Designing a minibinder against a Thiothrix Appr-1-p processing domain

Covering a protein surface means stripping away its water. Oily side chains give up water readily, but polar and charged ones need new partners in return. The largely helical site on this target, the Appr-1-p processing domain-containing protein from Thiothrix, mixes both kinds, so a binder has to match its chemistry as well as its shape.

Target sequence: MIEYRKEGSIFESGAQALVNPVNTVGVMGKGLALEFKNRFFDNFLAYKSACDNSKLKAGDVFVFGNNPLILNAATKGHWRNPSDLRDVEMCLFNIRYEIYDRNISRIAIPALGCGLGGLIWSDVKSMIERILGEVPIPILVFEPI

Starting binder, 63 residues: DDDFSEEDIELLSRYSFEEVIRLAYDYGLGSYLEFFLESNGNDDYLSRRQKRKILKLILHEEQ

The predicted pose of the binder on its target:
């Protein structure tokens, strides 16, 4: 049950889990990822450690914290490279897995790969609907600005 | 990482590799499965973690 948001902050969504789009080199330097770093510094430290130990690959999801849970979704590898729709697809399958495995009751997801990643929103939206459309929980999807 | 519960161990023992492949395609998880196989060098192998991910998606949809 997907509900789209054209405005508002993912951090004010009230969701149990928040998806944070990241790279695999351990930098949350711009945009939404920088906001996650500023609000959840322990999450950044754990994410950076995972990257430094080569434990996070493009397509992977790294989960940290509690209330909220933070799902750090690696939508691209090196920050110089654009996002690949295949990596977003794998992130979405891994997000669905985490919803089921952790019994997540409500999740907020940004427009993965669309900002600095360069993907077209209509492609990402279609993929979100295909992979998450039948998941039986509230899924808040924040459209690109 | 290697923290499988007794329930997980029982689940993993219940399904053969071939059954997991067939179920993944039947449940629309073919691209997810193929991603894992490619990352493993296409040797007809899924790690226990990869197998669990696929099975959890399938069995939750059955409920």

All structures and binding changes here come from a computer model judging predicted interfaces, and none are measured. Each mutant is compared with the template, the best design so far. Mutations are always in the binder.

1. Tyr32, on binder helix 3, rests against the target's Phe93 and Asn94 and hydrogen-bonds to the latter. Glu38, on the same helix, forms a salt bridge with target Arg86. Would swapping in Tyr32Gln and Glu38Thr be an upgrade? Result: No, a large predicted downgrade. The model cannot place this mutant reliably. Losing both a ring and a charge may be responsible, though their effects cannot be separated.

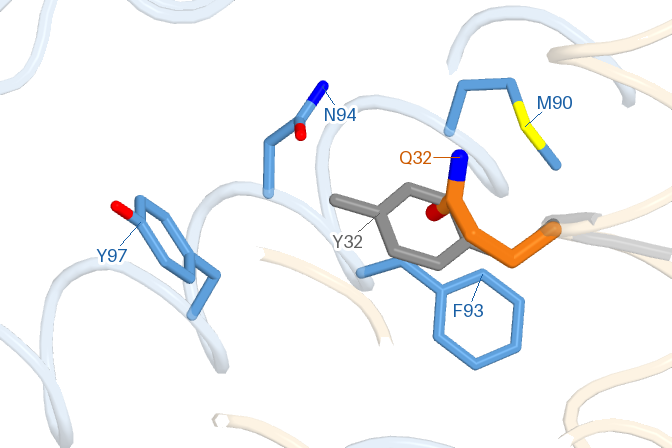
Tyr32Gln overlaid on the template's pose near target Phe93 and Asn94, with the old side chain gray, the new one orange and target residues blue. In every panel, a dashed line is a polar contact in that particular model; the text counts only contacts that most of the models share.

2. On binder helix 4, Lys51 has no lasting target contact, while Leu57 lies against target Arg96, Tyr97 and Tyr100. Could Lys51Gln with Leu57Ile give a tighter hold? Result: No, the predicted hold stays similar. Gln51 remains uninvolved and Ile57 keeps leucine's partners, as might be expected of an equally sized hydrocarbon. The template stays.

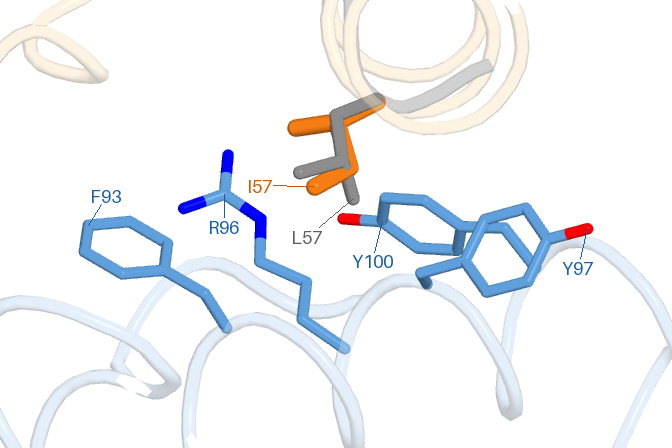
Leu57Ile beside target Phe93, Arg96, Tyr97 and Tyr100.

3. Asp43 sits in a binder loop without a steady target partner, and Leu57 still meets target Arg96, Tyr97 and Tyr100. Before ordering Asp43Pro with Leu57Ile, should we expect better or worse binding? Result: Better; predicted binding improves, and both mutations enter the template. Ile57 keeps the same neighbors and Pro43 gains none, so contacts do not explain it. Proline may stiffen the loop, but it is not tested alone.

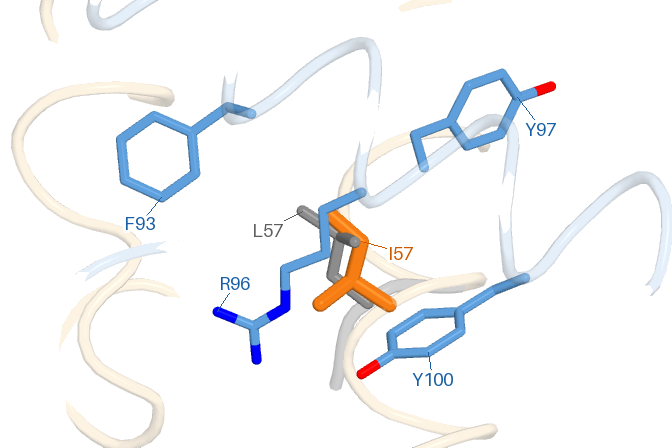
Leu57Ile among target Phe93, Arg96, Tyr97 and Tyr100.

4. Tyr32Phe removes the hydroxyl from the ring touching target Phe93 and Asn94, and Glu38Asp shortens the acid paired with target Arg86. Good idea or bad idea? Result: Bad idea; predicted binding drops sharply, with no dependable pose. Even conservative changes may leave a hydrogen bond missing or a charge out of reach.

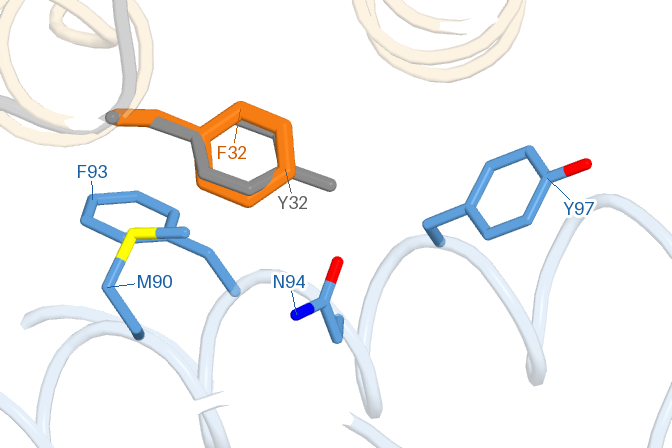
Tyr32Phe overlaid on the template's pose near target Phe93 and Asn94.

5. Consider Asp1Trp, at a binder terminus with no regular target contact, plus Tyr32Leu, at the position facing target Phe93 and Asn94. Do they raise, lower or preserve binding? Result: They lower it greatly in the prediction, and the pose becomes uncertain. Leucine is the likelier cause, since it offers neither tyrosine's flat ring nor its hydroxyl.

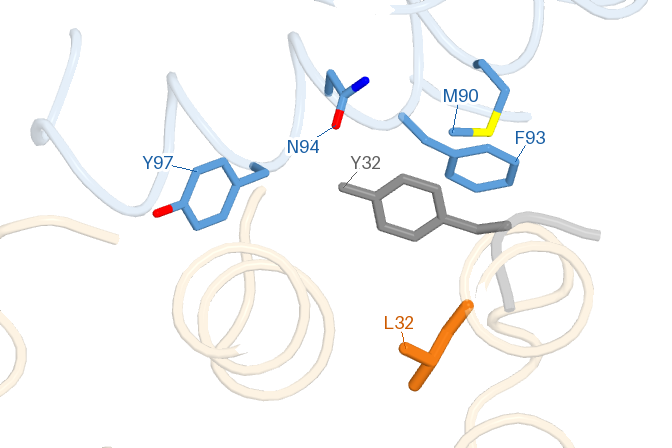
Tyr32Leu superimposed on the template's pose by target Met90, Phe93 and Asn94.

6. Suppose the uninvolved Asp1 takes Asp1Gln instead, while Tyr32Leu again replaces the ring against target Phe93 and Asn94. Is that an upgrade? Result: No, a steep computed downgrade, again without a trustworthy pose. Very different residues at position 1 give the same outcome, which points toward the shared leucine, though both mutants also lose Asp1.

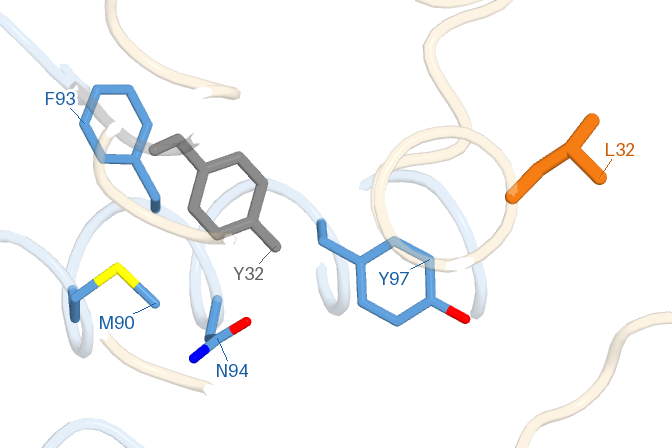
Tyr32Leu laid onto the template's pose by target Phe93, Asn94 and Tyr97.

7. Glu34, on binder helix 3, only grazes target Arg86, whereas Glu38 pairs with it. Could Glu34Gly and Glu38Asp tighten the hold? Result: No, the predicted hold is far looser, and no convincing arrangement emerges. Glycine tends to destabilize helices, and both changes may draw negative charge away from the arginine.

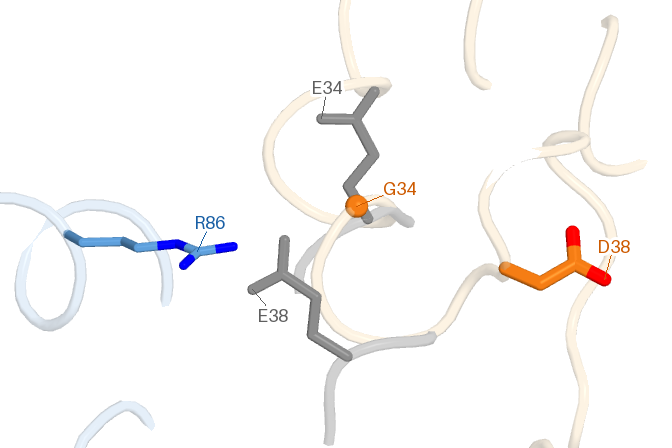
Glu38Asp and Glu34Gly overlaid on the template's pose near target Arg86.

8. On binder helix 4, Arg52 hydrogen-bonds to target Tyr97 and forms a salt bridge with Asp101. Lys53 hydrogen-bonds to target Asn94 and leans on Tyr97. Would Arg52Met with Lys53Phe bind better or worse? Result: Much worse, the model predicts, and it cannot settle on a pose. Hydrophobic replacements probably leave these polar target groups short of partners.

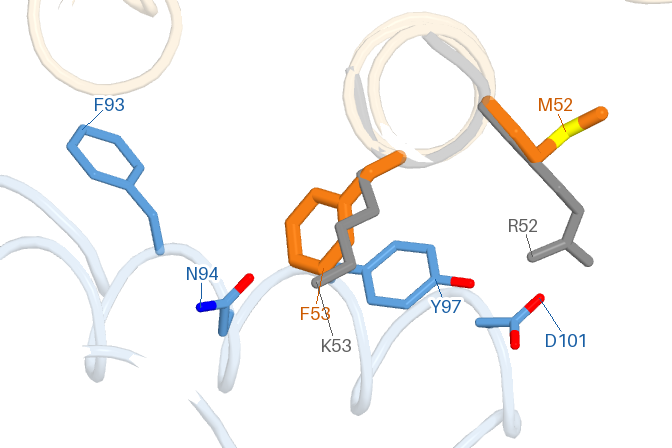
Lys53Phe and Arg52Met overlaid on the template's pose near target Asn94, Tyr97 and Asp101.

9. Leu29, on binder helix 3, joins Tyr32 in covering target Phe93, with Tyr32 also bonding to Asn94. Is Leu29Glu with Tyr32Leu a good idea or a bad one? Result: Bad; computed binding falls steeply and the placement is unreliable. A charge against an oily ring should be costly, but earlier Leu32 mutants fare as poorly without it.

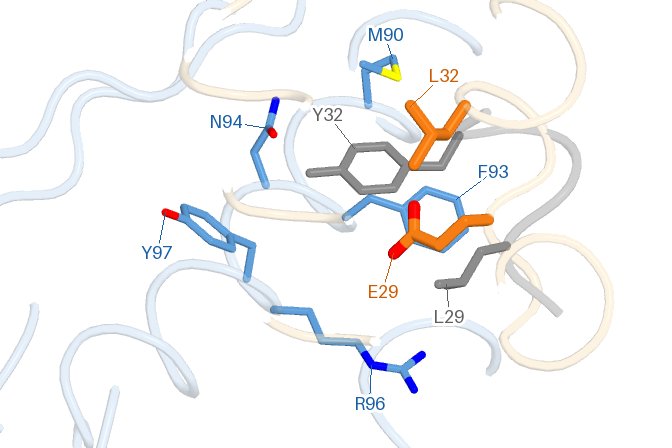
Tyr32Leu and Leu29Glu laid onto the template's pose around target Phe93 and Asn94.

10. Consider Tyr32Met, replacing the partner of target Phe93 and Asn94, with Asp44Asn, at a loop position lacking steady contacts. Does binding rise, fall or hold? Result: It is predicted to fall a long way, with no reliable pose. Flexible methionine is probably a poor substitute for tyrosine's ring and hydrogen bond, though the loop change could contribute.

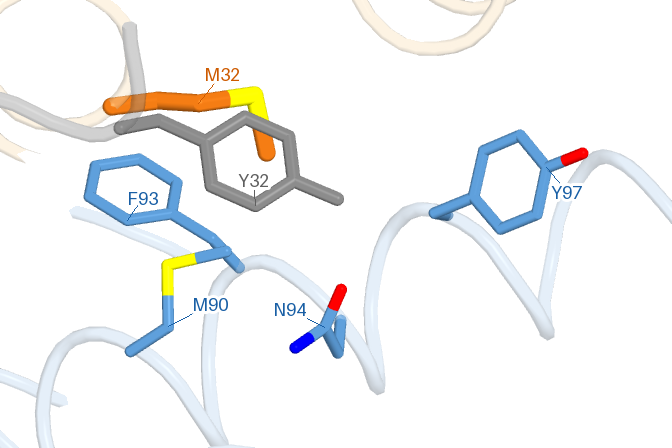
Tyr32Met near target Met90, Phe93, Asn94 and Tyr97.

11. Asp1 has no settled partner, and Leu29 touches target Phe93. Would Asp1Tyr with Leu29Pro be an upgrade? Result: No, a major predicted downgrade that leaves the pose in doubt. Proline cannot donate a backbone hydrogen bond, so it may distort helix 3 as well as remove leucine's packing.

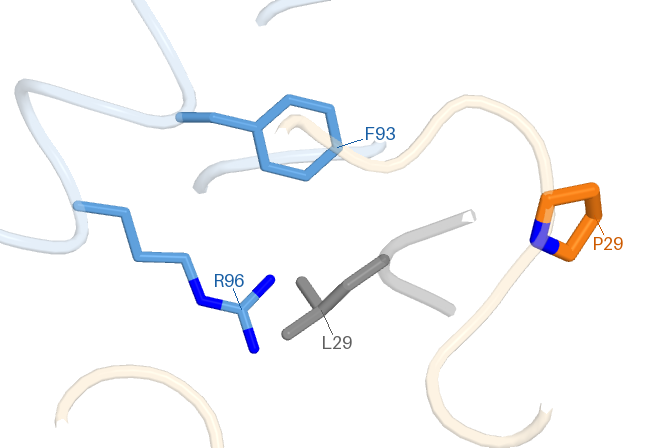
Leu29Pro overlaid on the template's pose near target Phe93 and Arg96.

12. In this template, Lys56 on helix 4 lies along target Tyr97 and pairs with Asp101, while Tyr32 meets target Phe93 and Asn94. Could Tyr32Phe with Lys56Asp hold tighter? Result: No, the modelled hold is much looser, with no credible pose. Asp56 would bring negative charge near target Asp101, and Phe32 again lacks the hydroxyl. Either could matter.

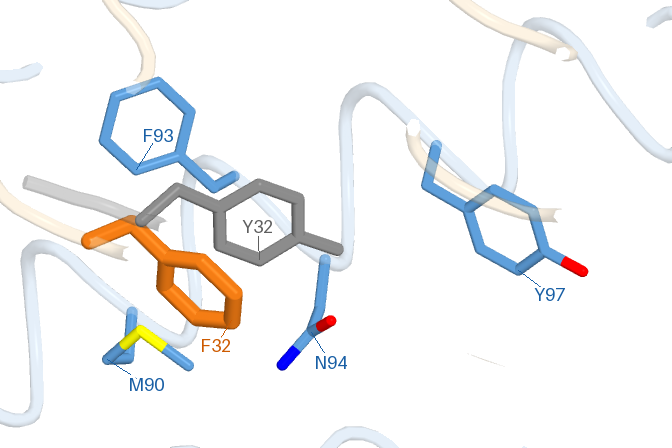
Tyr32Phe superimposed on the template's pose by target Phe93, Asn94 and Tyr97.

13. Arg52 links to target Tyr97 and Asp101, and Ile57 sits against target Arg96, Tyr97 and Tyr100. Should we expect Arg52Gln with Ile57Val to bind better or worse? Result: Worse; predicted binding drops. Val57 keeps its partners. Gln52 bonds to and rests on Tyr97, and binder Arg49 also bonds to it. However, the salt bridge disappears and binder Asp8 now lies near the like-charged Asp101. The lost positive charge is a plausible cause, as is valine's smaller size.

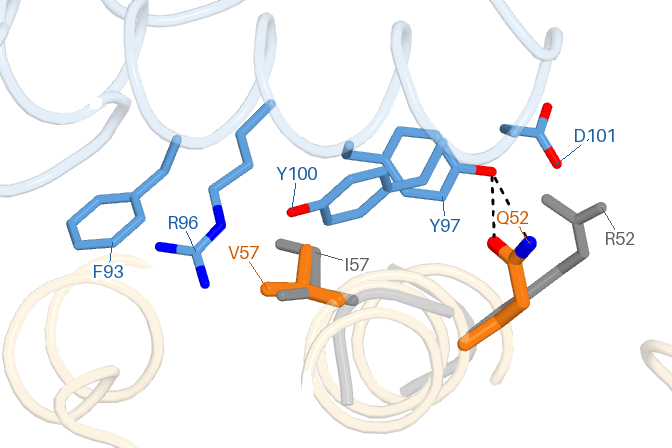
Ile57Val and Arg52Gln near target Arg96, Tyr97, Tyr100 and Asp101.

14. Glu38 pairs with target Arg86, and Arg52 engages target Tyr97 and Asp101. Glu38Tyr with Arg52Asn: good idea or bad? Result: Bad; binding declines in the model. Tyr38 finds no steady partner, Asn52 keeps only the hydrogen bond to Tyr97, and binder Asp8 again approaches Asp101. The lost salt bridges probably cost binding, but a pose survives, so neither seems indispensable for docking.

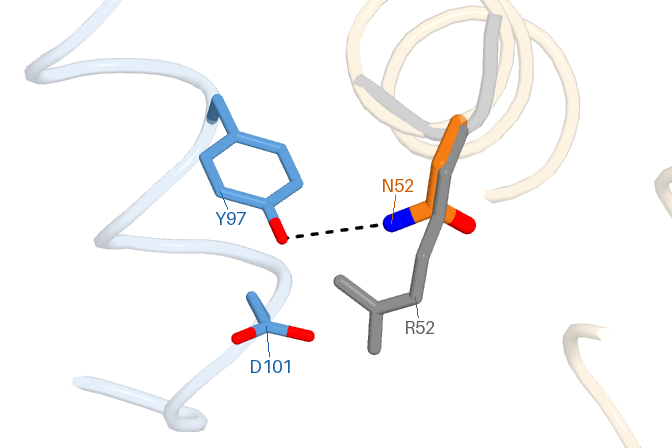
Arg52Asn beside target Tyr97 and Asp101.

15. Phe35, on binder helix 3, presses on target Met90, a turn from Tyr32's contacts with Phe93 and Asn94. Do Tyr32Met and Phe35Tyr raise, lower or preserve binding? Result: They lower predicted binding. Met32 touches target Met90 and Phe93 but loses Asn94. Tyr35 lies against target Arg86 and Met90 and hydrogen-bonds to Asp87 and the Ala58 backbone. Those additions may explain why a pose survives here, unlike in mutant 10, without making up for Tyr32.

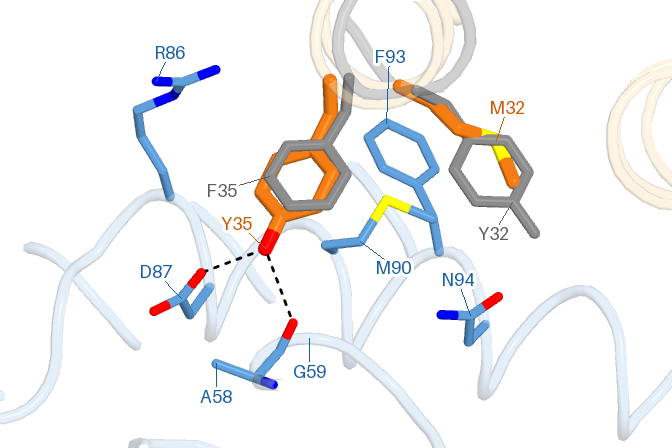
Phe35Tyr and Tyr32Met near target Ala58, Arg86, Asp87, Met90, Phe93 and Asn94.

16. Ile57 contacts target Arg96, Tyr97 and Tyr100, and His60, further along helix 4, also touches Tyr100. Would Ile57Tyr with His60Ile be an upgrade? Result: No, a severe predicted downgrade with no secure placement. Tyrosine may be too bulky where leucine and isoleucine fit, and losing histidine's ring may add to the cost.

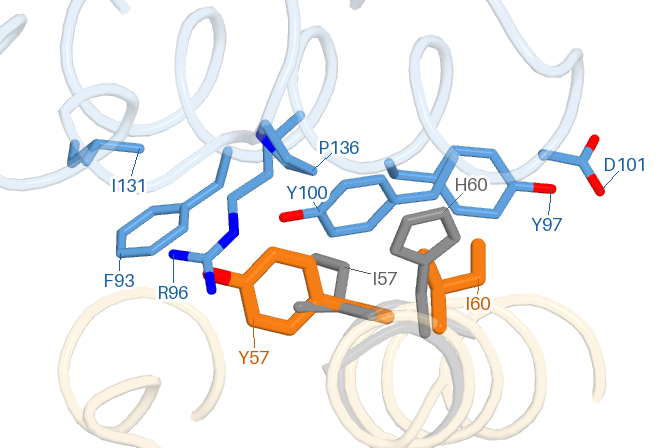
Ile57Tyr and His60Ile overlaid on the template's pose near target Arg96, Tyr97 and Tyr100.

17. Ser39, on binder helix 3, has no stable target contact, while Arg52 binds target Tyr97 and Asp101. Could Ser39Arg with Arg52Lys give a tighter hold? Result: Yes, a tighter predicted hold, and both join the template. Arg39 forms a salt bridge with target Asp60, hydrogen-bonds to the Ala58 backbone and lies against Lys57 despite their like charges. Lys52 keeps arginine's bonds and also rests on Tyr97. Binder Asp8 nears Asp101 here too, so that approach seems tolerable. Extending the interface while keeping the charge at 52 likely helps, but neither mutation is isolated.

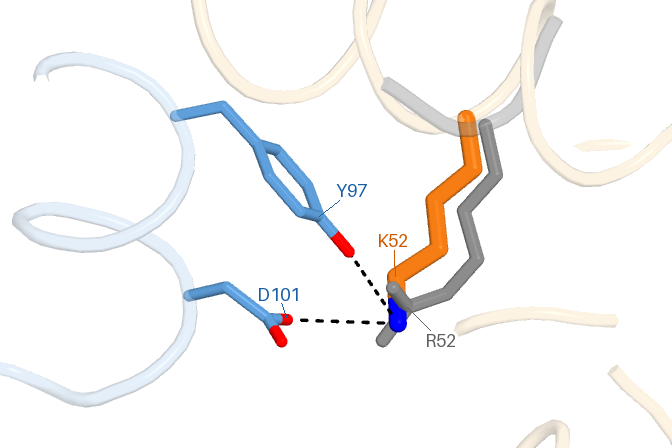
Arg52Lys beside target Tyr97 and Asp101.

18. On this new template, Tyr32 still meets target Phe93 and Asn94, and Phe35 meets Met90. Would Tyr32Met with Phe35Tyr now bind better or worse? Result: Worse again in the prediction. The contacts of mutant 15 return, and binder Phe36 also reaches target Met90. The extra packing apparently cannot replace what Tyr32 supplies.

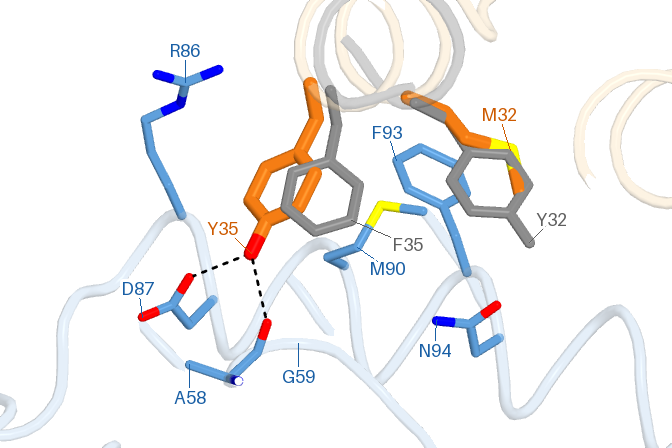
Phe35Tyr and Tyr32Met among target Ala58, Asp87, Met90, Phe93 and Asn94.

19. Phe35 touches target Met90, and Arg49, on binder helix 4, has no consistent partner. Is Phe35Trp with Arg49Gln a good idea or a bad one? Result: Good; predicted affinity rises, and both mutations are kept. Trp35 spans target Met90 and Gly59, and Gln49 hydrogen-bonds to Tyr97, although binder Arg39 loses its bond to the Ala58 backbone. Glycine's lack of a side chain may leave room for the broader ring, but either mutation could account for the gain.

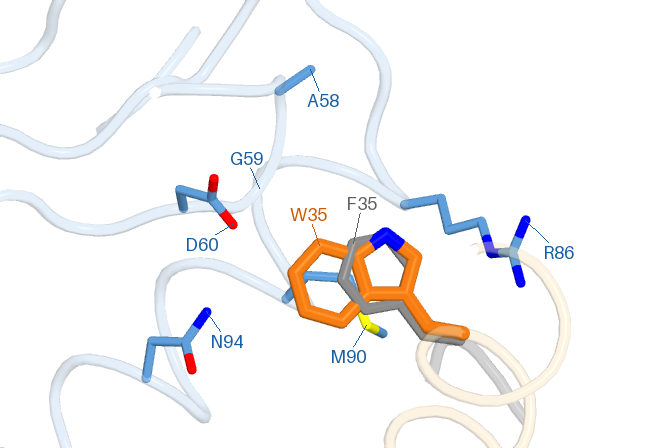
Phe35Trp near target Gly59 and Met90.

The best design overall is mutant 19, carrying Phe35Trp, Ser39Arg, Asp43Pro, Arg49Gln, Arg52Lys and Leu57Ile. It is predicted to bind far better than the starting design, with a confidently modelled interface.

Final binder: DDDFSEEDIELLSRYSFEEVIRLAYDYGLGSYLEWFLERNGNPDYLSRQQKKKILKIILHEEQ

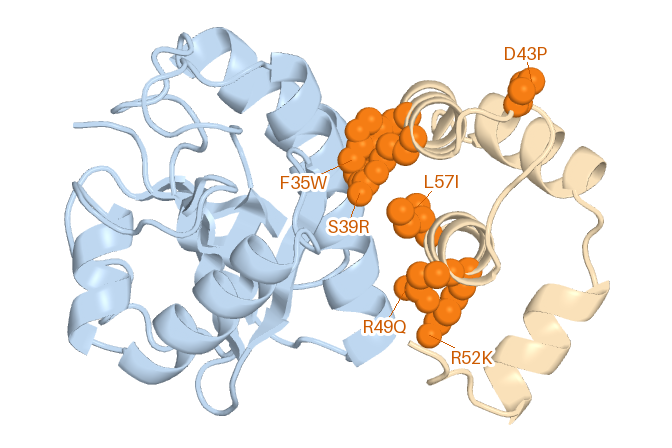
The final complex, with the target pale blue, the binder pale orange and side chains that differ from the start shown as orange spheres.

What does this target want? On binder helix 3, the predictions favor tyrosine at 32, packing on target Phe93 and hydrogen-bonding to Asn94. Every mutant that replaces it fares worse, though each carries another change too. Around it, they favor leucine at 29 against Phe93 and a broad aromatic at 35 over Met90 and Gly59. Glu38 and Arg39 supply opposite charges for target Arg86 and Asp60, and Ser31 hydrogen-bonds to Glu89.

On helix 4, the predictions favor positive side chains at 52 and 56 for target Asp101, hydrogen-bonding groups at 49 and 53 for Tyr97 and Asn94, and a medium-sized hydrocarbon at 57 against Arg96 and Tyr97. In the final model, binder His60 covers target Tyr100 and Glu61 pairs with Arg96. Proline is accommodated in the loop at 43.

The predictions argue against replacing Tyr32, putting proline or glycine into helix 3, placing acids at 29 or 56, shortening Glu38, neutralizing position 52 or crowding position 57. Because all of these are tested in pairs, each warning is an inference.